# Fitting a minibinder to a MarR family regulator

The surface covered here is a stretch of helices on a DNA-binding MarR family transcriptional regulator from Glaciihabitans tibetensis, where leucines, valines and aromatic rings lie among charged and polar side chains. A 65-residue helical minibinder rests against it. All structures and outcomes below come from a prediction model, and no binding has been measured.

Target sequence: MDVVSDSLPPRSHSDARYSHLVEVEQAVSLLHQLSRAKLRVLVERFDADLQPAGFAVLRCVVANSPIRSGDIASALGIDKSAVSRQLTILRDAGLIDATPDPADGRATLVVATDAALVALKLFREDVRAEYERILDSWETEEIVAFGALLQKFNTSLS

Starting binder: PFFFFFNFSDPVSRFFFFIPLAVYLETLFQLRRAAEEGDEEKEEEILREGEEDFQFYSDIYQLLQ

Predicted starting complex, target first:
Amino acid sequence: MDVVSDSLPPRSHSDARYSHLVEVEQAVSLLHQLSRAKLRVLVERFDADLQPAGFAVLRCVVANSPIRSGDIASALGIDKSAVSRQLTILRDAGLIDATPDPADGRATLVVATDAALVALKLFREDVRAEYERILDSWETEEIVAFGALLQKFNTSLS
Amino acid sequence: PFFFFFNFSDPVSRFFFFIPLAVYLETLFQLRRAAEEGDEEKEEEILREGEEDFQFYSDIYQLLQ
């Protein structure tokens, strides 16, 4: 069935151009929504209870291990009680361990566990597989054209 | 700018190339519409939400490196 356009033809080149720019904006909005939904599913497979602040703390621990809890608070610019809550959640999930700092009995040294490192590797593989499925059915010429237009857009941003 | 890496041989980096772009552009489009309506409270909300999204995706990307 041919679609008979109920939309008015563009009145000018600027109207047509504007209409196509709106289509791009709608496509970007949908891309964000679909990417967010997909990432949420992958994140839940990694850990269903972890919140954005927990990912920030875990990132800091993985990157700087071993790290004192006070240094986590400083690095992230959040208060110590918020860090303590996230460390409790992460420890209960088996993603970090804490050991007493022998140089300062009030401090703990925080490390990522082997279980966290294994789970992060699996998470990375899930993301890789999802990306590969997205473009798997595309022709090479389509990938080249898409890349060229993205490169042009990136250049326009600089 | 808002892109972390341009290593196109790595599928994880390629996946995370599009997410910050989408967040940035959606934030800009929403801000333009809110400004046209003169809704400053909505503008502040849009900025806060965009920044939170960007930071969340950045934290995950870094964890997967």

Every substitution is in the binder. Each design is built on, and compared with, the current lead: the best sequence up to that point.

## 1. D53E, F56Y and Y57G

In the binder's third helix, D53 forms a salt bridge with target R36, F56 lies against target P52 and F55, and Y57 hydrogen-bonds to target R36 and touches L39. What happens when the first two grow and the third loses its side chain?

The modelled interface improves, and this becomes the current lead. E53 keeps the salt bridge and adds a hydrogen bond to target H32, while Y56 also reaches target L39. G57 makes no lasting contact. Longer reach may help, but the credit cannot be divided.

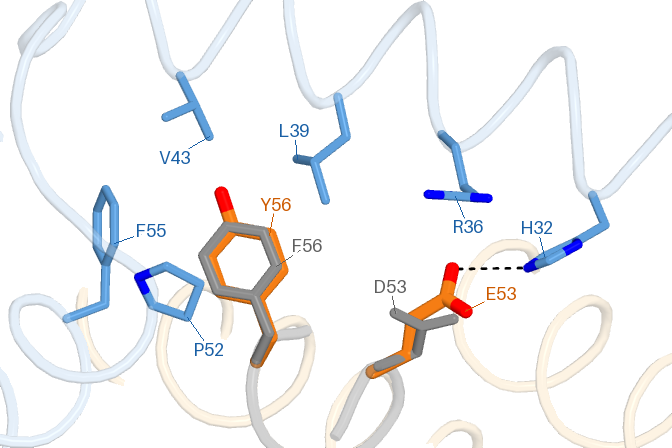
F56Y and D53E near target H32, R36, L39, P52 and F55, with old side chains gray, new ones orange and target residues blue. These views use one predicted model apiece and draw its polar contacts as dashes; the text counts only contacts that most of the models share.

## 2. F16E, R33N and I60Y

F16 touches target L39 and V127, R33 grazes target E25, and I60 sits against target L39, F55 and F123. How does the binder fare with more polar residues here?

It is far less likely to bind, by the model, which cannot place it confidently. A charge at 16 and a bulky ring at 60 may both suit the hydrophobic patch poorly.

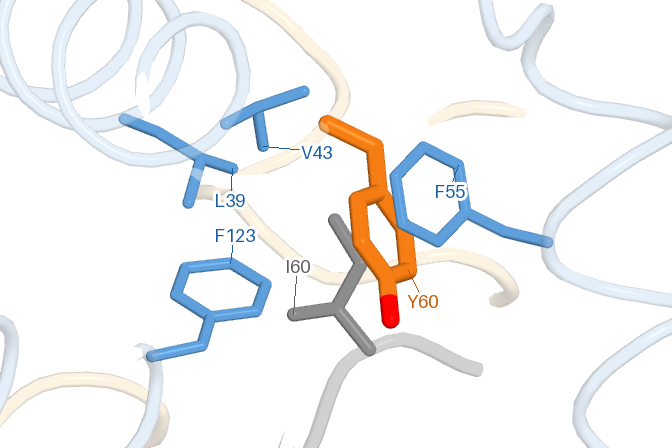
I60Y, overlaid on the earlier pose, near target L39, V43, F55 and F123.

## 3. F17Y

F17, in the second helix, rests on target L150. What difference does a hydroxyl make?

Predicted affinity increases, and Y17 is carried forward. The ring stays on target L150 and now touches and hydrogen-bonds to N154. Tyrosine probably fits because this spot offers both a nonpolar surface and a polar partner.

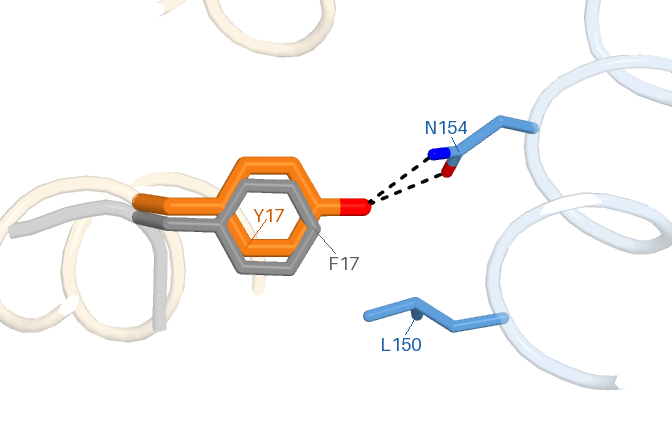
F17Y beside target L150 and N154.

## 4. F15N and E53W

F15 contacts target K38, L42, V127 and Y131, while E53 pairs with target H32 and R36. What if one ring is removed and another introduced?

The pair is predicted to destabilize the complex greatly. N15 hydrogen-bonds to the backbone of target V127 but loses K38 and L42. W53 leans on target R36 without the former polar bonds. Either loss could be responsible.

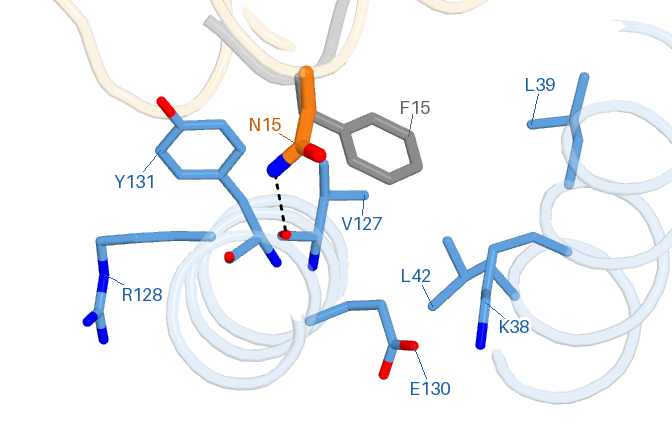
F15N among target K38, L42, V127 and Y131.

## 5. I19K

I19, in the second helix, touches target L39. Can lysine do that job?

Predicted affinity decreases. K19 still reaches target L39, so the contacts do not explain the drop. A positive charge beside a leucine, with target R36 nearby, may be unfavorable.

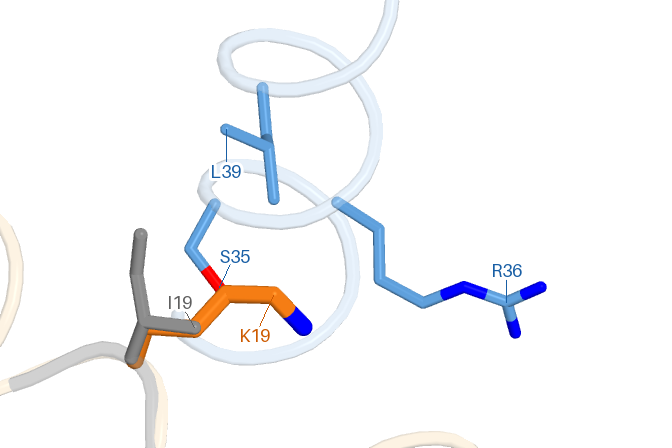
I19K near target S35, R36 and L39.

## 6. F15T, I19M and R32Y

F15 spans target K38, L42, V127 and Y131, I19 meets target L39, and R32 forms a salt bridge with target E25. How do these replacements compare?

The modelled interface deteriorates. T15 retains only target Y131, M19 shifts to target S35 and R36, and Y32 has no stable partner. Lost packing and the missing salt bridge are both plausible causes.

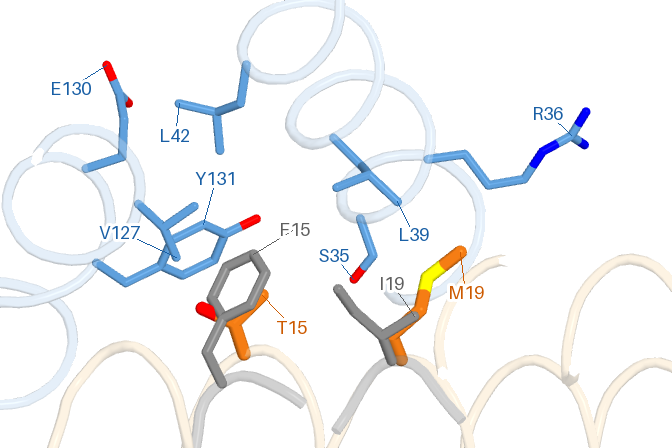
F15T and I19M near target S35, R36, L39, L42, V127 and Y131.

## 7. E26K

E26 lies against target S29 and H32, hydrogen-bonding to the serine. Does reversing its charge matter?

By the model, the binder is less likely to bind. K26 touches target H32 but leaves S29 altogether. Reduced contact or the positive charge could account for this.

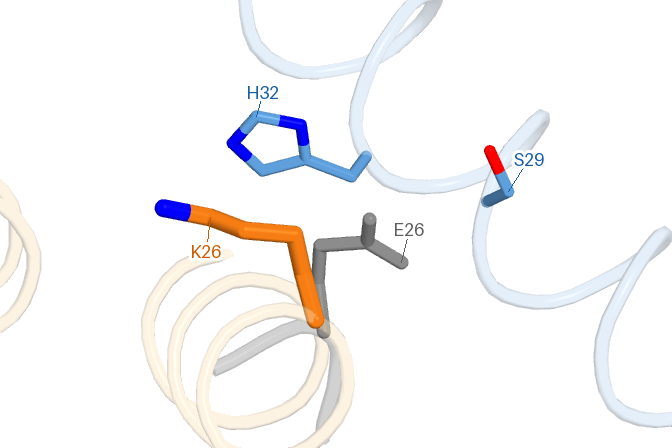
E26K beside target S29 and H32.

## 8. F16L, R32Y and R33K

F16 bridges target L39 and V127, while R32 pairs with target E25 and R33 brushes it. What follows from changing all three?

The substitutions are predicted to destabilize the complex. L16 keeps only target V127, and neither Y32 nor K33 holds a contact. Leucine may be too short to span the patch, though losing the E25 pairing could matter as much.

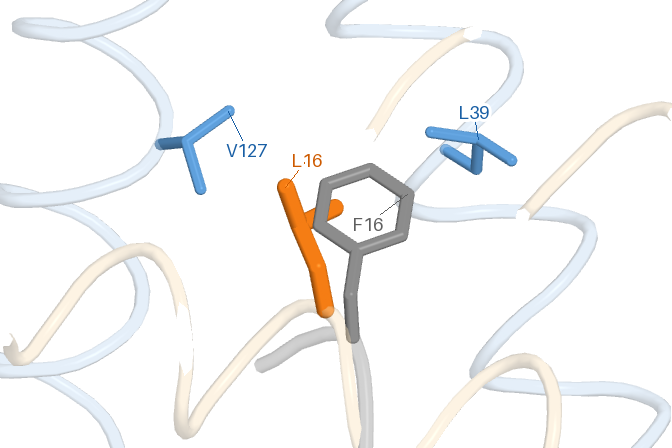
F16L near target L39 and V127.

## 9. P11I, F16I and D59L

P11 rests on target R128 and Y131, and F16 on target L39 and V127. D59 touches target F55 and A56 and forms a salt bridge with R59. What do branched hydrophobic side chains offer here?

Predicted affinity falls sharply, and no reliable pose emerges. Removing a salt bridge, a ring and a proline at the start of a helix could each contribute.

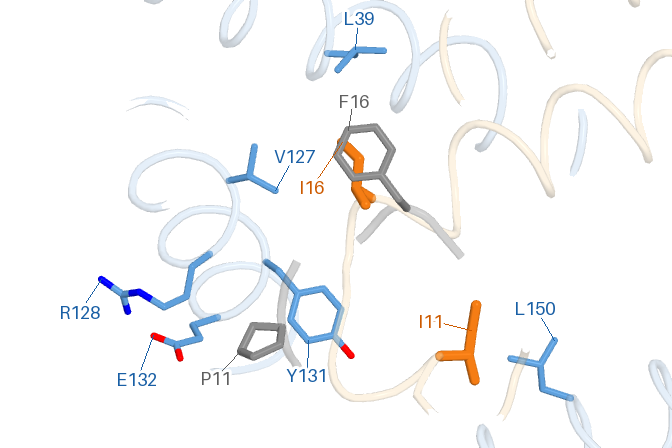
P11I and F16I, overlaid on the earlier pose, near target L39, V127, R128 and Y131.

## 10. P11A, A22E and F29Q

P11 contacts target R128 and Y131, A22 nestles against target L31 and H32, and F29 covers target E25 and V28. How does the second helix take these changes?

The design is much less likely to bind, by the model, and its placement is uncertain. Glutamate may be too large and charged for the alanine's niche, but that effect is not isolated.

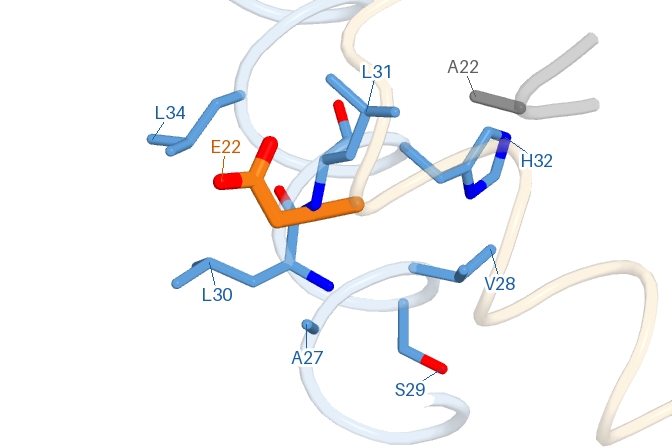
A22E, overlaid on the earlier pose, near target V28, L31 and H32.

## 11. F4S and R14Q

F4, in the first helix, touches target L157, and R14 lies on target Y131. What comes of making both smaller?

The changes are predicted to stabilize the complex, giving a new current lead. S4 makes no persistent contact, while Q14 stays on target Y131 and hydrogen-bonds to it. That bond may help, although either substitution could supply the gain.

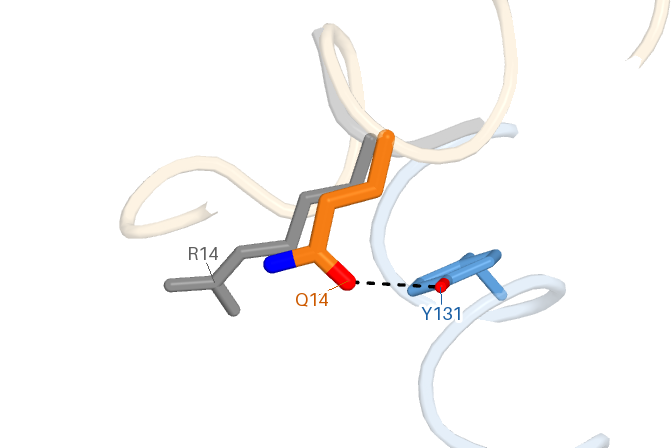
R14Q beside target Y131.

## 12. F5Q, I19K and E26Y

F5 has no regular partner, I19 touches target L39, and E26 contacts target S29 and H32. How does this combination do?

Predicted affinity decreases. Q5 remains unengaged, K19 touches target S35 and L39, and Y26 keeps both neighbors without the hydrogen bond to target S29. Given design 5, the lysine is a reasonable suspect.

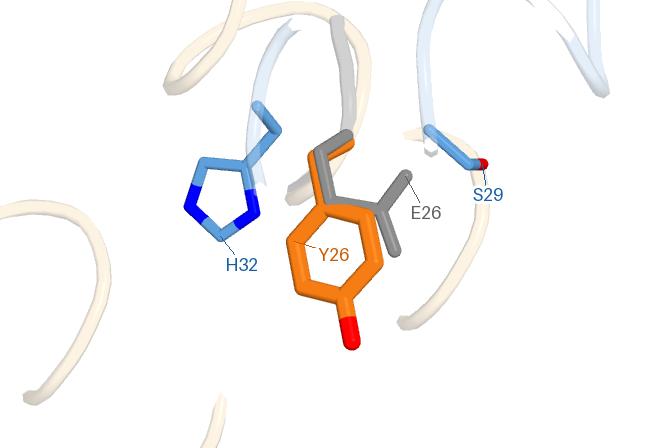
E26Y near target S29 and H32.

## 13. F3L, I19K and E26Y

I19 and E26 again start on target L39 and on S29 and H32, respectively. What if their substitutions are joined by one at F3, which has no steady contact?

The modelled interface deteriorates severely. L3 reaches target N154, K19 and Y26 sit as in design 12, and binder F16 loses target V127. These shifts do not clearly explain the size of the drop.

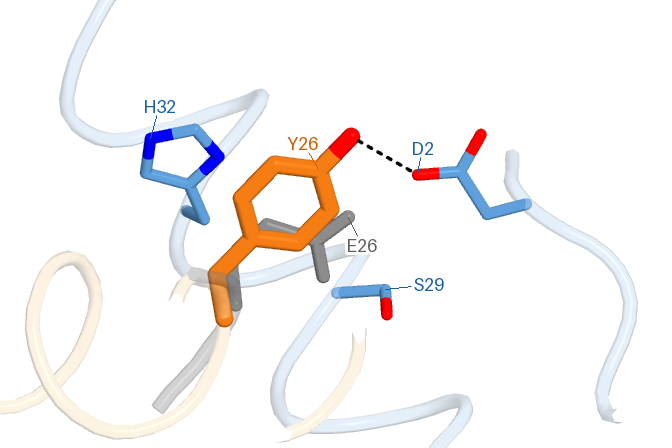
E26Y with target D2, S29 and H32.

## 14. I19K

I19 still rests on target L39. How does lysine alone behave now that the binder carries S4 and Q14?

Predicted affinity drops steeply. K19 keeps target L39, while binder F18 loses target Y131. As in design 5, the charge seems a likelier cause than any lost contact at position 19.

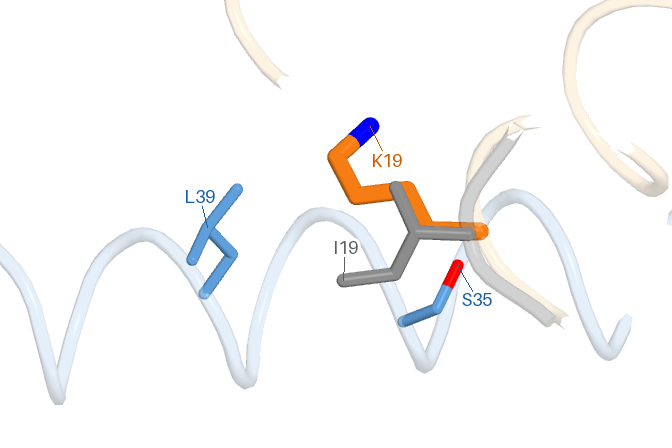
I19K near target S35 and L39.

## 15. E53D, Y56L and Q62E

E53 engages target H32 and R36, Y56 covers target L39, P52 and F55, and Q62 touches target R59. What is the effect of two shorter side chains and an extra acid?

Binding becomes far less likely, by the model, with no trustworthy pose. The starting binder has a pose with D53, so aspartate alone seems an insufficient explanation. Losing the ring at 56 may matter more.

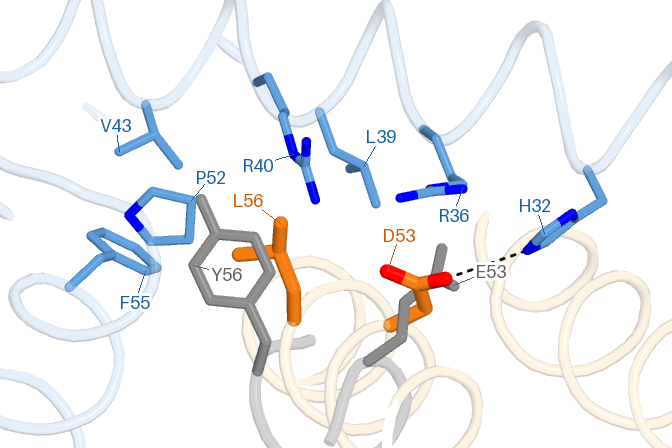
Y56L and E53D, near target H32, R36, L39, P52 and F55.

## 16. E26Y

E26 hydrogen-bonds to target S29 and touches H32. What does tyrosine do on its own?

Predicted affinity is essentially unchanged, and the current lead stays. Y26 lies against both residues without the hydrogen bond, which therefore looks dispensable. This points to charge or lost packing in design 7, and away from Y26 alone in designs 12 and 13.

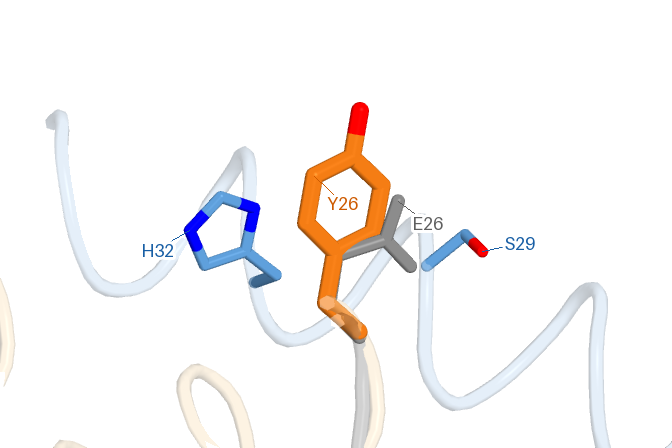
E26Y against target S29 and H32.

## 17. F6Y and I19R

F6 touches target N154, and I19 touches target L39. How do tyrosine and arginine compare?

Together they are predicted to destabilize the complex strongly. Y6 loses its contact, while R19 remains on target L39. The result fits a dislike of positive charge at 19, though F6Y may contribute.

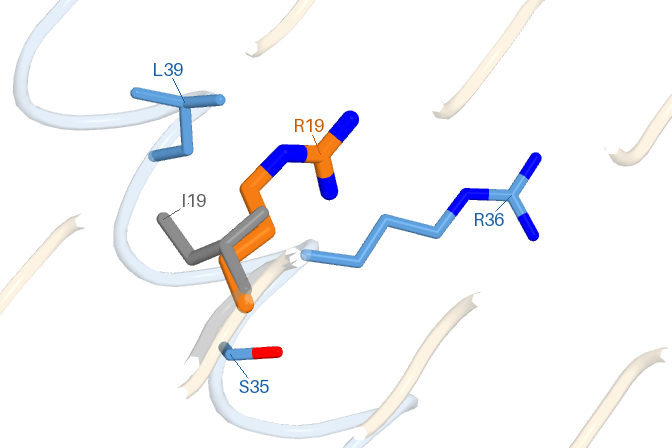
I19R near target S35, R36 and L39.

## 18. V12D

V12 sits against target R124, V127 and R128. What does an acid do beside these arginines?

The modelled interface deteriorates markedly. D12 only skims the arginines and loses target V127, and binder D10 loses its salt bridge to target R124. Valine probably suits the site by fitting against V127 and the nonpolar stems of the arginines.

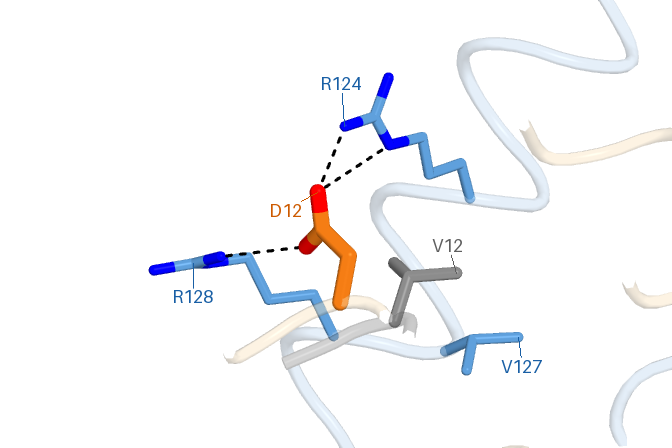
V12D among target R124, V127 and R128.

## What this target wants

The best overall is design 11, carrying F4S, R14Q, F17Y, D53E, F56Y and Y57G. Its interface is modelled with confidence, and it is predicted to bind far better than the starting binder.

Final binder: PFFSFFNFSDPVSQFFYFIPLAVYLETLFQLRRAAEEGDEEKEEEILREGEEEFQYGSDIYQLLQ

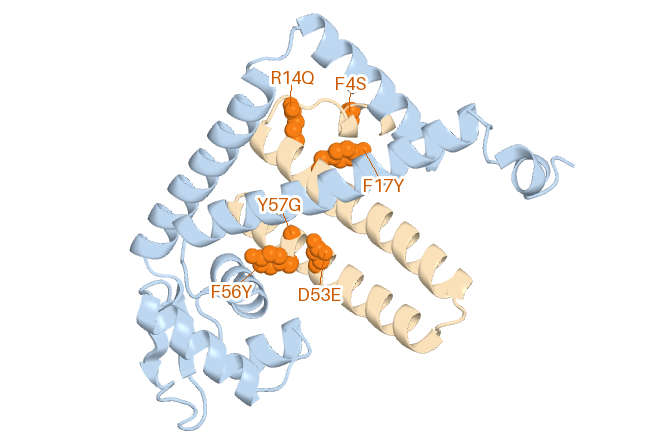
The final complex, with the target pale blue, the binder pale orange and side chains changed from the start as orange spheres.

The predictions favor a hydrophobic center over target L39, L42, F55, F123 and V127, supplied by binder V12, F15, F16, I19, Y56 and I60. Single substitutions support keeping positions 12 and 19 nonpolar. The case for rings at 15, 16 and 56, isoleucine at 60 and a small residue at 22 rests on combined changes.

Around that center, the predictions favor polar groups with a partner in reach, most clearly binder Y17 beside target N154. The final model also pairs binder Q14 with target Y131, E53 with H32 and R36, D10 with R124, D59 with R59, and R32 and R33 with E25. Binder position 26 accepts glutamate or tyrosine.

They disfavor positive charge at binder position 19, lysine at 26 and aspartate at 12. A nearby opposite charge on the target is not reason enough to replace a well-fitted nonpolar side chain.